Designing an antibody against a Cardiobacterium plasmid stabilisation protein

The target is a plasmid stabilisation system protein from Cardiobacterium, possibly just one domain of it. The antibody's site lies mainly on two helices and the short turn between them.

Target sequence: MYRIRWRNLATAALEDIAAYIAEDNYYAAMRMVGKIRSATDNMIAFMPWMFPADDNRPDLRICTLARPYLIYYRILEDEYTVEIIDIIHAARGSKR

Starting antibody Fv: VH: QVQLVQSGAEVKKPGSSVKVSCKASGYTYTVQVAHWVRQAPGQGLEWMGWIFLTTGKAQYNEKFKGRVTITADKSTSTAYMELSSLRSEDTAVYYCARNEDGFLYWGQGTTVTVSS VL: DIQMTQSPSSLSASVGDRVTITCKASQNIDDALAWYQQKPGKAPKSLISSASTLLSGVPSRFSGSGSGTDFTLTISSLQPEDFATYFCQQLLKVPFTFGQGTKVEIK

Folding the sequences together gives this model.
């Protein structure tokens, strides 16, 4: 399986998501974090080519397993590594 | 396995400050969150505040607002709690707790005794 | 602040007994409740999250139920290692307040 490397932007995005949800329910926040981490650790790490490339950035791929959040990553084949780039709410992503 | 190690026991005078550290190891793939909870002798548990280690965002129990500061050093996986203007009723065991998979894992506790 | 009230404050029971501890919130907290076990001189230990989800490695004799304002921790067949103080905690809104605890003692 591929090694997962999180860019600081993606880690901060994940924490901001958790902080936002936790204002109303701590466990809902932790469940969403778990859903995102499961998508990266249990799916992307094993089959990183299964998710489609972004039309505007073909070097990036988009995992949709943790709706409403989109997980942006790239595959660094030379390093056998997937780099998690950003996590964006689907509604904000569609405004671009 | 997540392991949490807190700094050692402290004896403090009223009006002074104390800073307790909590270092985690074996922490793998959850959002890094640290809670601080205290327990006075023979008493229940009292939540003091929490921090997200990457962003440094913290929230506090309003009871301690203005006296407690929670900080973190992500590079060492260490959280800190500083309590100022100490009073005798601040004598307690201070616990850190870290979230892993929706559950809290607790440090061993740090006894802080405030006496003149 | 959301107040958490446990009952009873203490109970005496024999090995093999079914033990029930209740926790009542001063307002609706949905399922945002955790249960902890604490032995004298030790840190608390997580048992249950989200009212009913058992932590891996916690014996199946422990179960949690309830939602809204009324919650229950049940030990189906009390064992010698279960004599401890049990706390609930609400995790809906800051400050994440605890119940005052329930001490379970050997009869």
């Amino acid at each position: 399986m591929y090694r997962i490397r999180w860019r600081n932007l993606a880690t901060a995005a994940l924490e901001d998501i958790a902080a936002y949800i936790a204002e109303d329910n701590y466990y809902a926040a932790m469940r969403m974090v778990g859903k995102i981490r499961s998508a990266t650790d249990n799916m992307i790490a094993f089959m990183p080519w299964m998710f489609p490339a972004d039309d505007n950035r073909p070097d990036l791929r988009i995992c949709t397993l943790a709706r409403p959040y989109l997980i942006y990553y790239r595959i660094l084949e030379d390093e056998y590594t997937v780099e998690i780039i950003d996590i964006i709410h689907a509604a904000r992503g569609s405004k671009r | 396995q997540v392991q949490l190690v807190q700094s050692g026991a402290e004896v403090k005078k009223p009006g002074s400050s104390v800073k307790v550290s909590c270092k985690a190891s074996g922490y793998t793939y959850t959002v890094q969150v640290a809670h601080w909870v205290r327990q006075a002798p023979g008493q229940g548990l009292e939540w003091m505040g929490w921090i997200f280690l990457t962003t440094g965002k913290a929230q506090y129990n309003e009871k301690f607002k203005g006296r407690v500061t929670i900080t973190a050093d992500k590079s060492t996986s260490t959280a800190y709690m500083e309590l100022s203007s100490l009073r005798s009723e601040d004598t307690a065991v201070y616990y850190c707790a870290r979230n892993e998979d929706g559950f809290l894992y607790w440090g061993q506790g740090t006894t802080v005794t405030v006496s003149s | 602040d959301i107040q958490m009230t446990q009952s009873p404050s203490s109970l005496s029971a024999s090995v093999g007994d079914r033990v029930t501890i209740t926790c009542k919130a001063s307002q609706n907290i949905d399922d945002a409740l955790a249960w902890y076990q604490q032995k004298p001189g030790k840190a608390p230990k997580s048992l249950i999250s989200s009212a009913s989800t058992l932590l891996s490695g916690v014996p199946s004799r422990f179960s949690g139920s309830g939602s809204g304002t009324d919650f229950t921790l049940t030990i189906s067949s009390l064992q010698p290692e279960d004599f401890a103080t049990y706390f609930c905690q609400q995790l809906l809104k800051v400050p994440f307040t605890f119940g005052q605890g329930t001490k379970v003692e050997i009869k």

Numbering runs sequentially along each chain. Every structure and effect here is a prediction, with no binding measurements behind it.

At the start, heavy-chain CDR-H2 lies along the target's first helix, around E15. Target Y26 sits among heavy-chain H35, W50 and N99 and light-chain L91 and F96, with the light chain also covering target N25 and Y27. Each candidate is compared with the parent, the best design so far.

The first candidate combines light-chain A32->V, S49->M and L91->A, and performs on a par with the parent in silico. Valine packs more closely on target N25 and Y27, while methionine keeps serine's contact with Y27. Alanine retains the hydrogen bond to target Y26, which needs only backbone atoms. The parent stays.

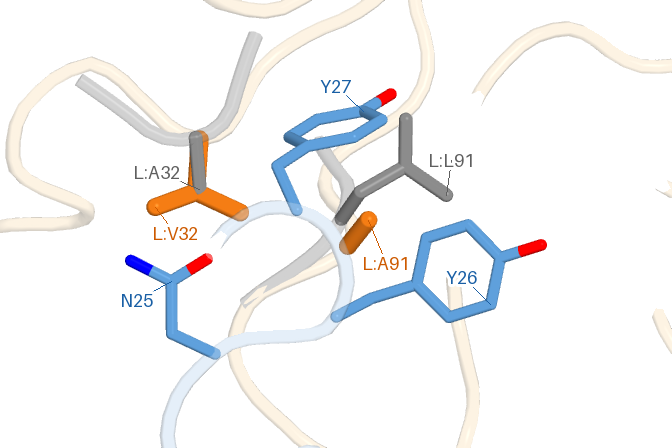
Light-chain L91->A and A32->V beside target N25, Y26 and Y27, with old side chains gray, new ones orange and target residues blue. Dashes in these pictures mark polar contacts in a single prediction; a bond that most other predictions lack is treated as absent in the text.

Light-chain L92->Y, in CDR-L3, outperforms the parent in silico. Leucine packs only on target N25, whereas tyrosine also reaches D24 and its backbone hydrogen-bonds to that of N25. A broad ring with a polar tip plausibly suits this polar turn. The mutation is carried forward.

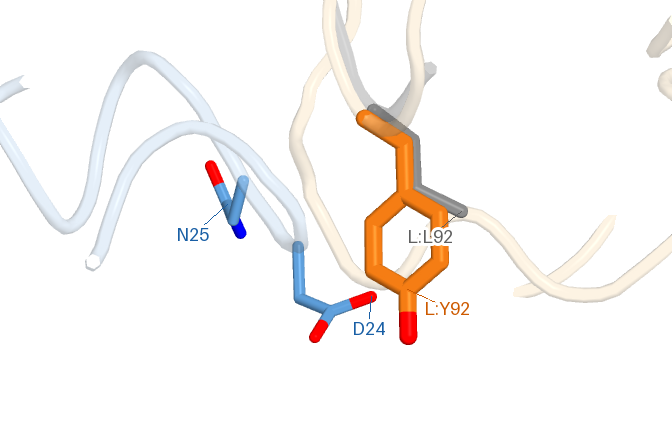
Light-chain L92->Y with target D24 and N25.

With heavy-chain T28->E and H35->Y plus light-chain A32->Y, the design underperforms badly in silico. No reliable pose emerges. The original T28 and A32 only graze the target, but H35 packs on and hydrogen-bonds to target Y26, so crowding there is one possible cause.

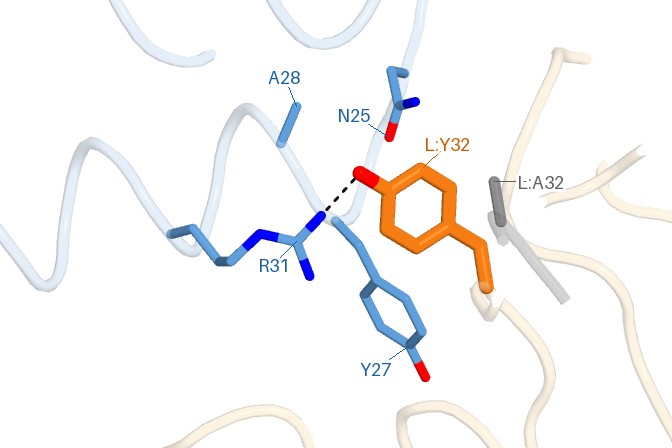
Light-chain A32->Y with target N25, Y27, A28 and R31.

Heavy-chain Y29->Q, T30->H and F52->N together also underperform by a wide margin in silico. The model cannot place this antibody with confidence. In the parent, Y29 has no consistent contact, T30 hydrogen-bonds to target R37, and F52 covers target E15, A18 and A19. A small polar asparagine may cover those alanines poorly.

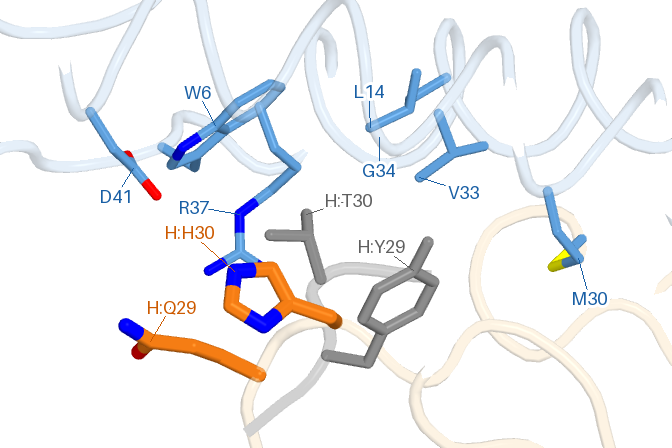
Heavy-chain Y29->Q and T30->H, laid onto the parent's pose, with target W6, L14, M30, V33, G34, R37 and D41.

Next come heavy-chain T54->R and L104->W, which underperform in silico. Arginine reaches target N8 and keeps the backbone hydrogen bond to E15, but loses threonine's side-chain bond to it. Neighbouring heavy-chain T55 slips off target A12, and tryptophan, like leucine, only brushes Y26. Either mutation could be responsible.

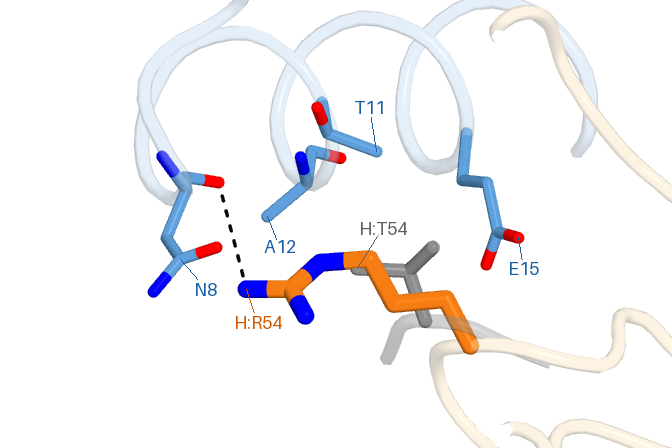
Heavy-chain T54->R with target N8, T11, A12 and E15.

A candidate carrying heavy-chain L53->I and G102->F with light-chain A32->Y underperforms the parent in silico. Isoleucine changes little, while the new rings turn glancing contacts into packing, phenylalanine on target M30 and R31, and tyrosine on N25, Y27 and R31. However, the side-chain hydrogen bonds from heavy-chain H35 to target Y26 and heavy-chain T55 to target E15 disappear. The added bulk may unsettle the fit elsewhere.

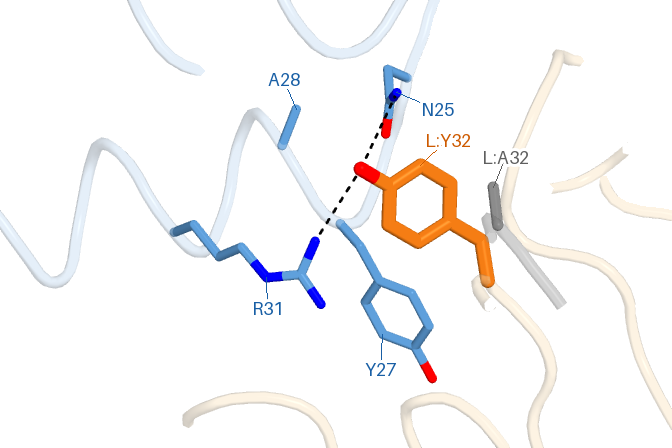
Light-chain A32->Y with target N25, Y27, A28 and R31.

Pairing heavy-chain F52->L with light-chain D31->Y gives a design that severely underperforms in silico. Its pose is too uncertain to read. It gives up both the ring on the target's first helix and an aspartate that hydrogen-bonds to target N25 and forms a salt bridge with R31.

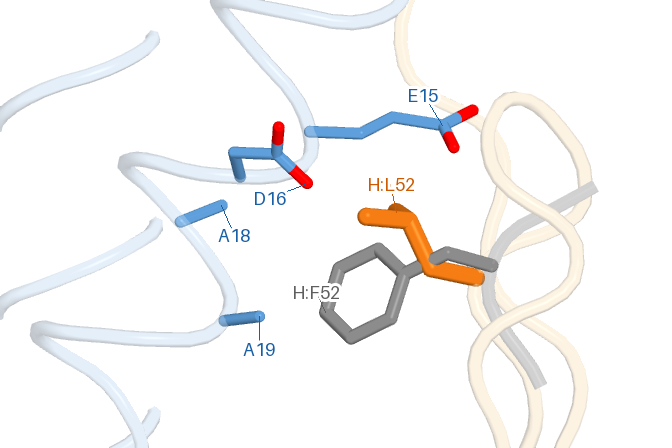
Heavy-chain F52->L, laid onto the parent's pose, with target E15, D16, A18 and A19.

On its own, light-chain D31->L underperforms in silico. Leucine cannot replace the polar links to target N25 and R31 and merely skims Y27. Heavy-chain H35 also loses its hydrogen bond to target Y26. This CDR-L1 position appears to want a polar, probably acidic, side chain.

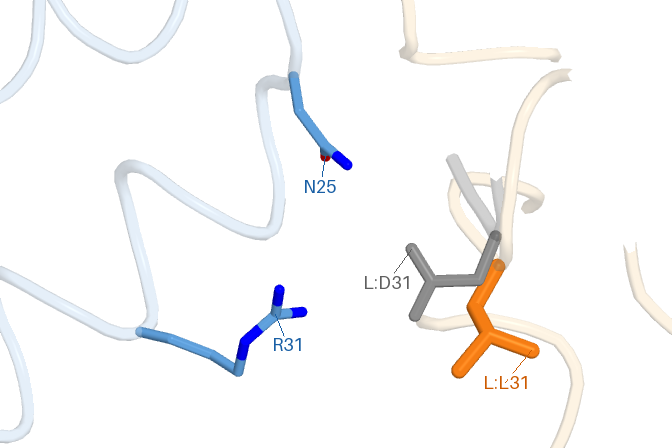
Light-chain D31->L with target N25 and R31.

Heavy-chain F52->K with light-chain F96->L underperforms heavily in silico. There is again no dependable pose. Rings are removed from both the target's A18 and A19 patch and its Y26, and a flexible, charged lysine seems an awkward cover for alanines.

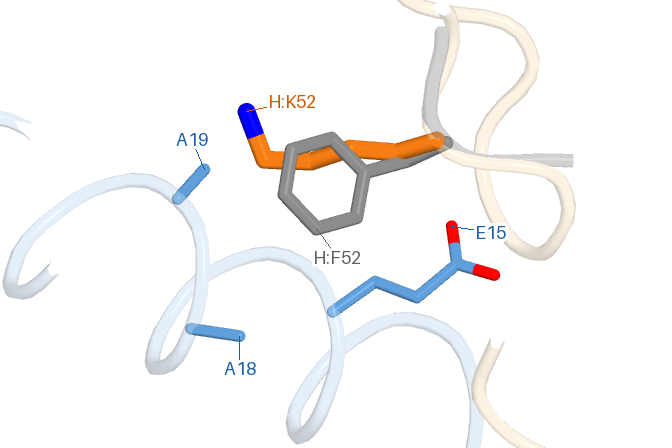
Heavy-chain F52->K, laid onto the parent's pose, with target E15, A18 and A19.

The combination of heavy-chain T55->I and E100->I outperforms the parent in silico. I55 gives up threonine's side-chain hydrogen bond to target E15 but keeps the backbone one, and extends its packing from A12 and E15 to D16. Heavy-chain Q32 gains a backbone bond to E15, while heavy-chain K57 loses its salt bridge to D16. Better coverage of the helix may help, though position 100, without steady contact before or after, could act indirectly. Both mutations are kept.

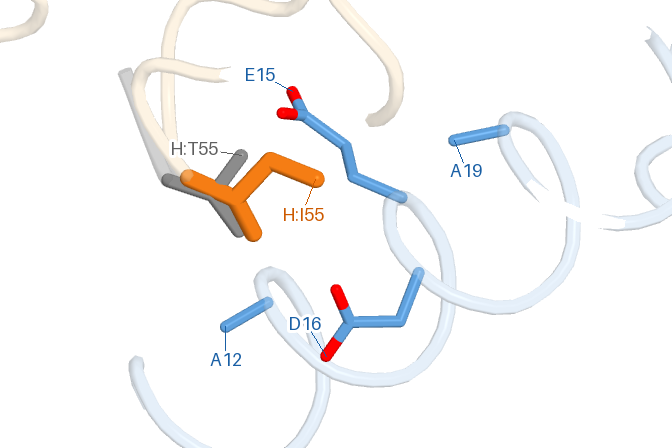
Heavy-chain T55->I with target A12, E15, D16 and A19.

Against this new parent, heavy-chain T54->S and L104->F underperform in silico. Serine keeps the hydrogen bonds to target E15 but, lacking threonine's methyl group, no longer packs on T11 and A12. Phenylalanine now presses on target Y26 and Y27, while heavy-chain N99 loses its bond to Y26. Either loss might explain the drop.

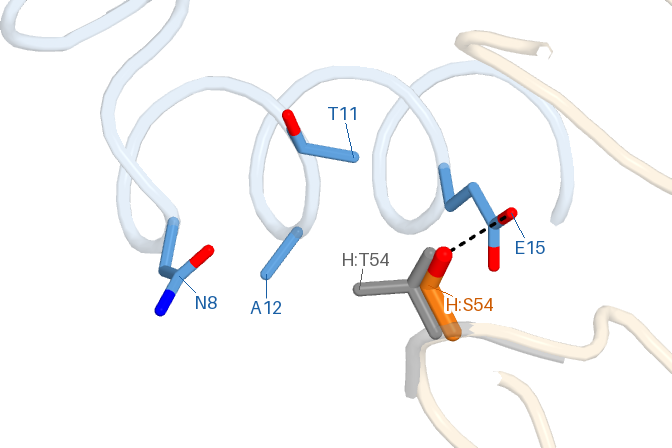
Heavy-chain T54->S with target N8, T11, A12 and E15.

When heavy-chain N99->D joins light-chain F96->L, the candidate outperforms its parent in silico. Aspartate preserves the hydrogen bond to target Y26 and the packing on Y26 and M30, and leucine still packs on Y26. Heavy-chain V33 and F52 gain contact with M30, while the light chain loses some contacts with target D24 and N25. A charged acceptor may suit the tyrosine hydroxyl, but the contacts do not settle the cause. Both mutations go forward, and their success suggests that F52->K drove the earlier loss alongside F96->L.

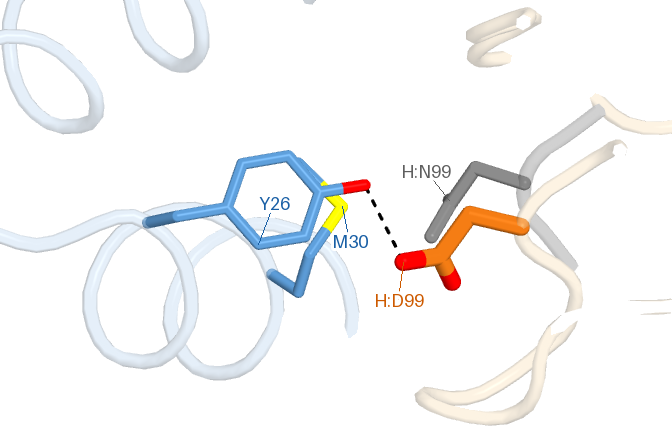
Heavy-chain N99->D with target Y26 and M30.

Heavy-chain V31->N, F52->I and T54->M make a candidate that underperforms drastically in silico. No credible pose is found. The parent's V31 rests on target L14, E15 and V33, a largely nonpolar spot that probably suits asparagine poorly. The ring at 52 and the hydroxyl at 54 are removed too, so the blame cannot be assigned.

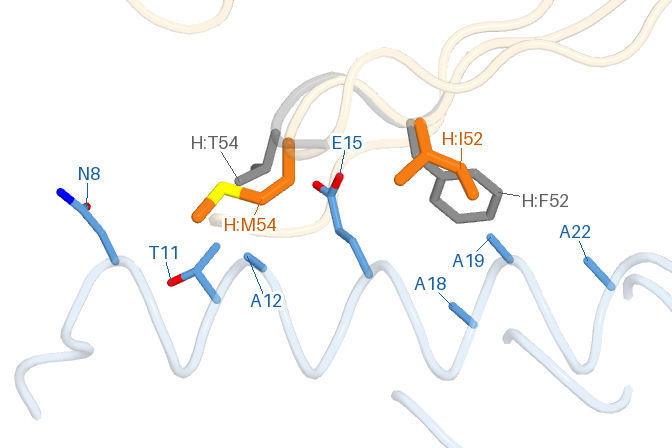
Heavy-chain F52->I and T54->M, laid onto the parent's pose, with target N8, T11, A12, E15, A18, A19 and A22.

Another candidate takes heavy-chain T30->P and T54->K and reverts light-chain Y92->L, and it outperforms the parent in silico. Where T30 touches only target W6, proline packs on W6, L14 and R37, a good match for a compact nonpolar ring. Lysine trades the side-chain bond with E15 for bonds to target N8 and T11, keeping the packing and backbone bond. Since arginine also reaches N8 in a losing candidate, reach alone seems insufficient. Leucine matches tyrosine's remaining contacts, so the ring may no longer be needed. All three mutations are carried forward, with none individually credited.

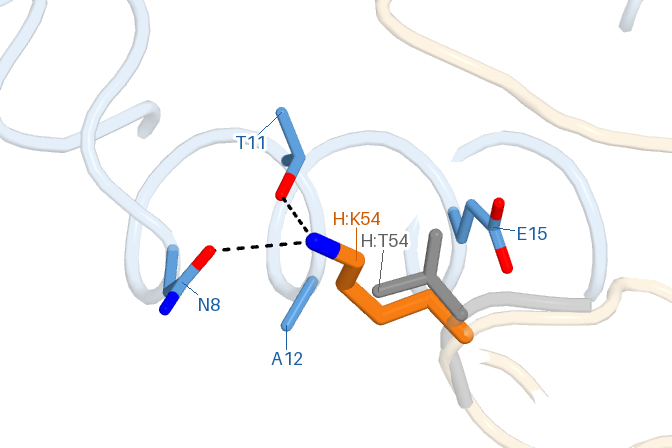
Heavy-chain T54->K with target N8, T11, A12 and E15.

Heavy-chain Y29->N with light-chain L91->F roughly matches the parent in silico. Asparagine exchanges packing on target V33 and R37 for a hydrogen bond to R37. Phenylalanine adds packing on target Y27, while light-chain S50 loses its own. The trades may cancel, and the parent remains.

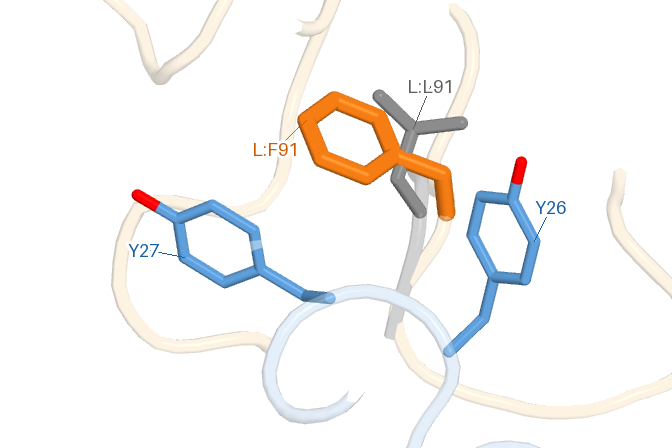
Light-chain L91->F with target Y26 and Y27.

The single mutation heavy-chain L53->V makes no clear difference in silico. Both residues hydrogen-bond to target E15 through the backbone, which probably explains why a shorter side chain is tolerated. It is not kept.

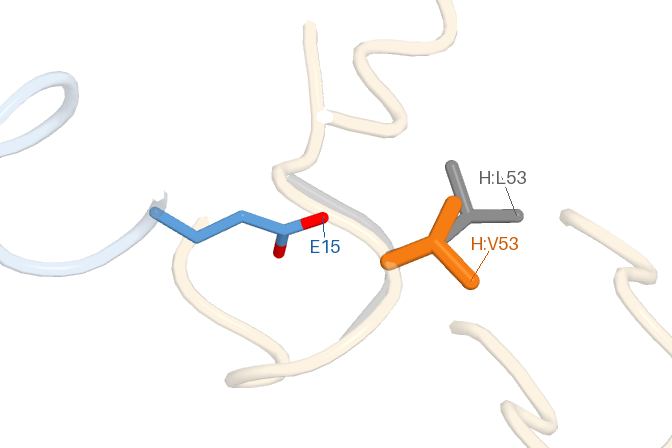
Heavy-chain L53->V with target E15.

Light-chain L91->V and L92->T come out about level with the parent in silico. Valine packs on target Y27 instead of Y26, and threonine loses the packing on N25, but both retain their backbone bonds to the target. Light-chain K93 adds a bond to the backbone of target D24. The parent is unchanged.

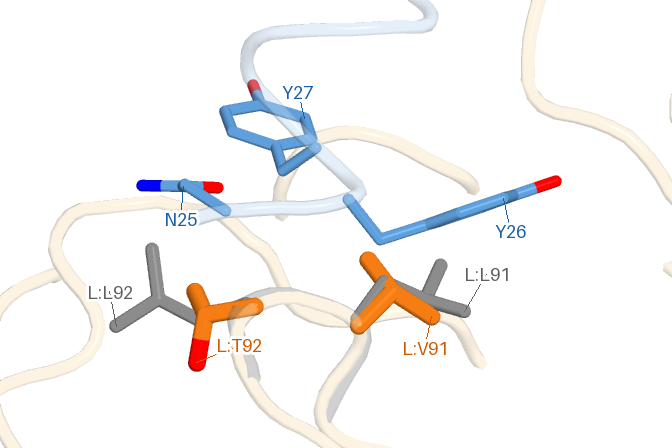
Light-chain L91->V and L92->T with target N25, Y26 and Y27.

Heavy-chain V33->D combined with F52->W underperforms sharply in silico. Aspartate swaps packing on target M30 for a hydrogen bond to Y26. Tryptophan still covers E15, A18 and A19, but leaves A22 for Y26 and M30, and heavy-chain K54 loses contact with target N8 and A12. Burying a second acid near heavy-chain D99 could be costly, as could the larger ring.

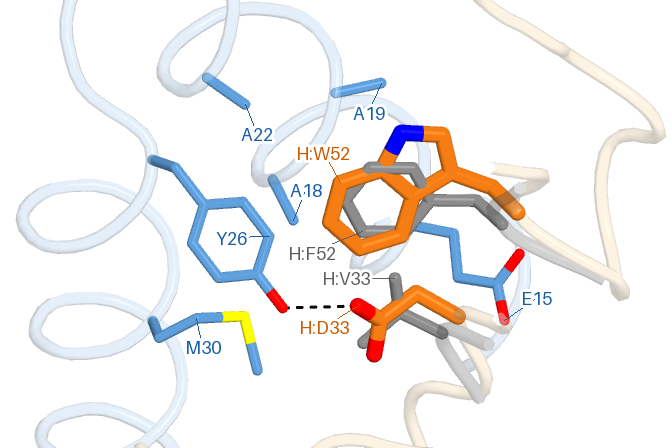
Heavy-chain F52->W and V33->D with target E15, A18, A19, A22, Y26 and M30.

The best design overall is the candidate that introduced heavy-chain P30 and K54. It far outperforms the starting antibody in silico and has a confidently predicted interface. It carries heavy-chain T30->P, T54->K, T55->I, N99->D and E100->I, plus light-chain F96->L.

Final antibody Fv: VH: QVQLVQSGAEVKKPGSSVKVSCKASGYTYPVQVAHWVRQAPGQGLEWMGWIFLKIGKAQYNEKFKGRVTITADKSTSTAYMELSSLRSEDTAVYYCARDIDGFLYWGQGTTVTVSS VL: DIQMTQSPSSLSASVGDRVTITCKASQNIDDALAWYQQKPGKAPKSLISSASTLLSGVPSRFSGSGSGTDFTLTISSLQPEDFATYFCQQLLKVPLTFGQGTKVEIK

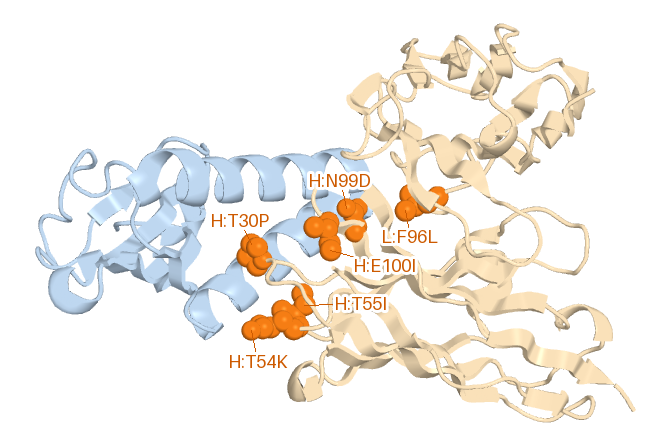
The final complex, with the target pale blue, the antibody pale orange and side chains that differ from the start as orange spheres.

For this target, the predictions favor phenylalanine at heavy-chain 52, over target A18, A19 and A22. Every candidate replacing it falls far behind, although each carries other mutations too. Around it, the preferred design binds target E15 through the backbone of heavy-chain 32 and 53 to 55, with lysine at 54 reaching N8 and T11 and isoleucine at 55 covering A12. Compact nonpolar residues at heavy-chain 30, 31 and 33 meet target W6, L14, V33 and M30.

Target Y26 is best served by hydrogen bonds from heavy-chain H35 and D99 and packing from heavy-chain W50 and light-chain L96. The predictions also favor keeping light-chain D31, while light-chain 91 and 92 and heavy-chain 53 bond through their backbones and tolerate varied side chains. They argue against a nonpolar residue at light-chain 31 and, more tentatively, against an acid at heavy-chain 33 or bulky rings at light-chain 32 and heavy-chain 102 and 104, where added packing comes with lost hydrogen bonds to Y26.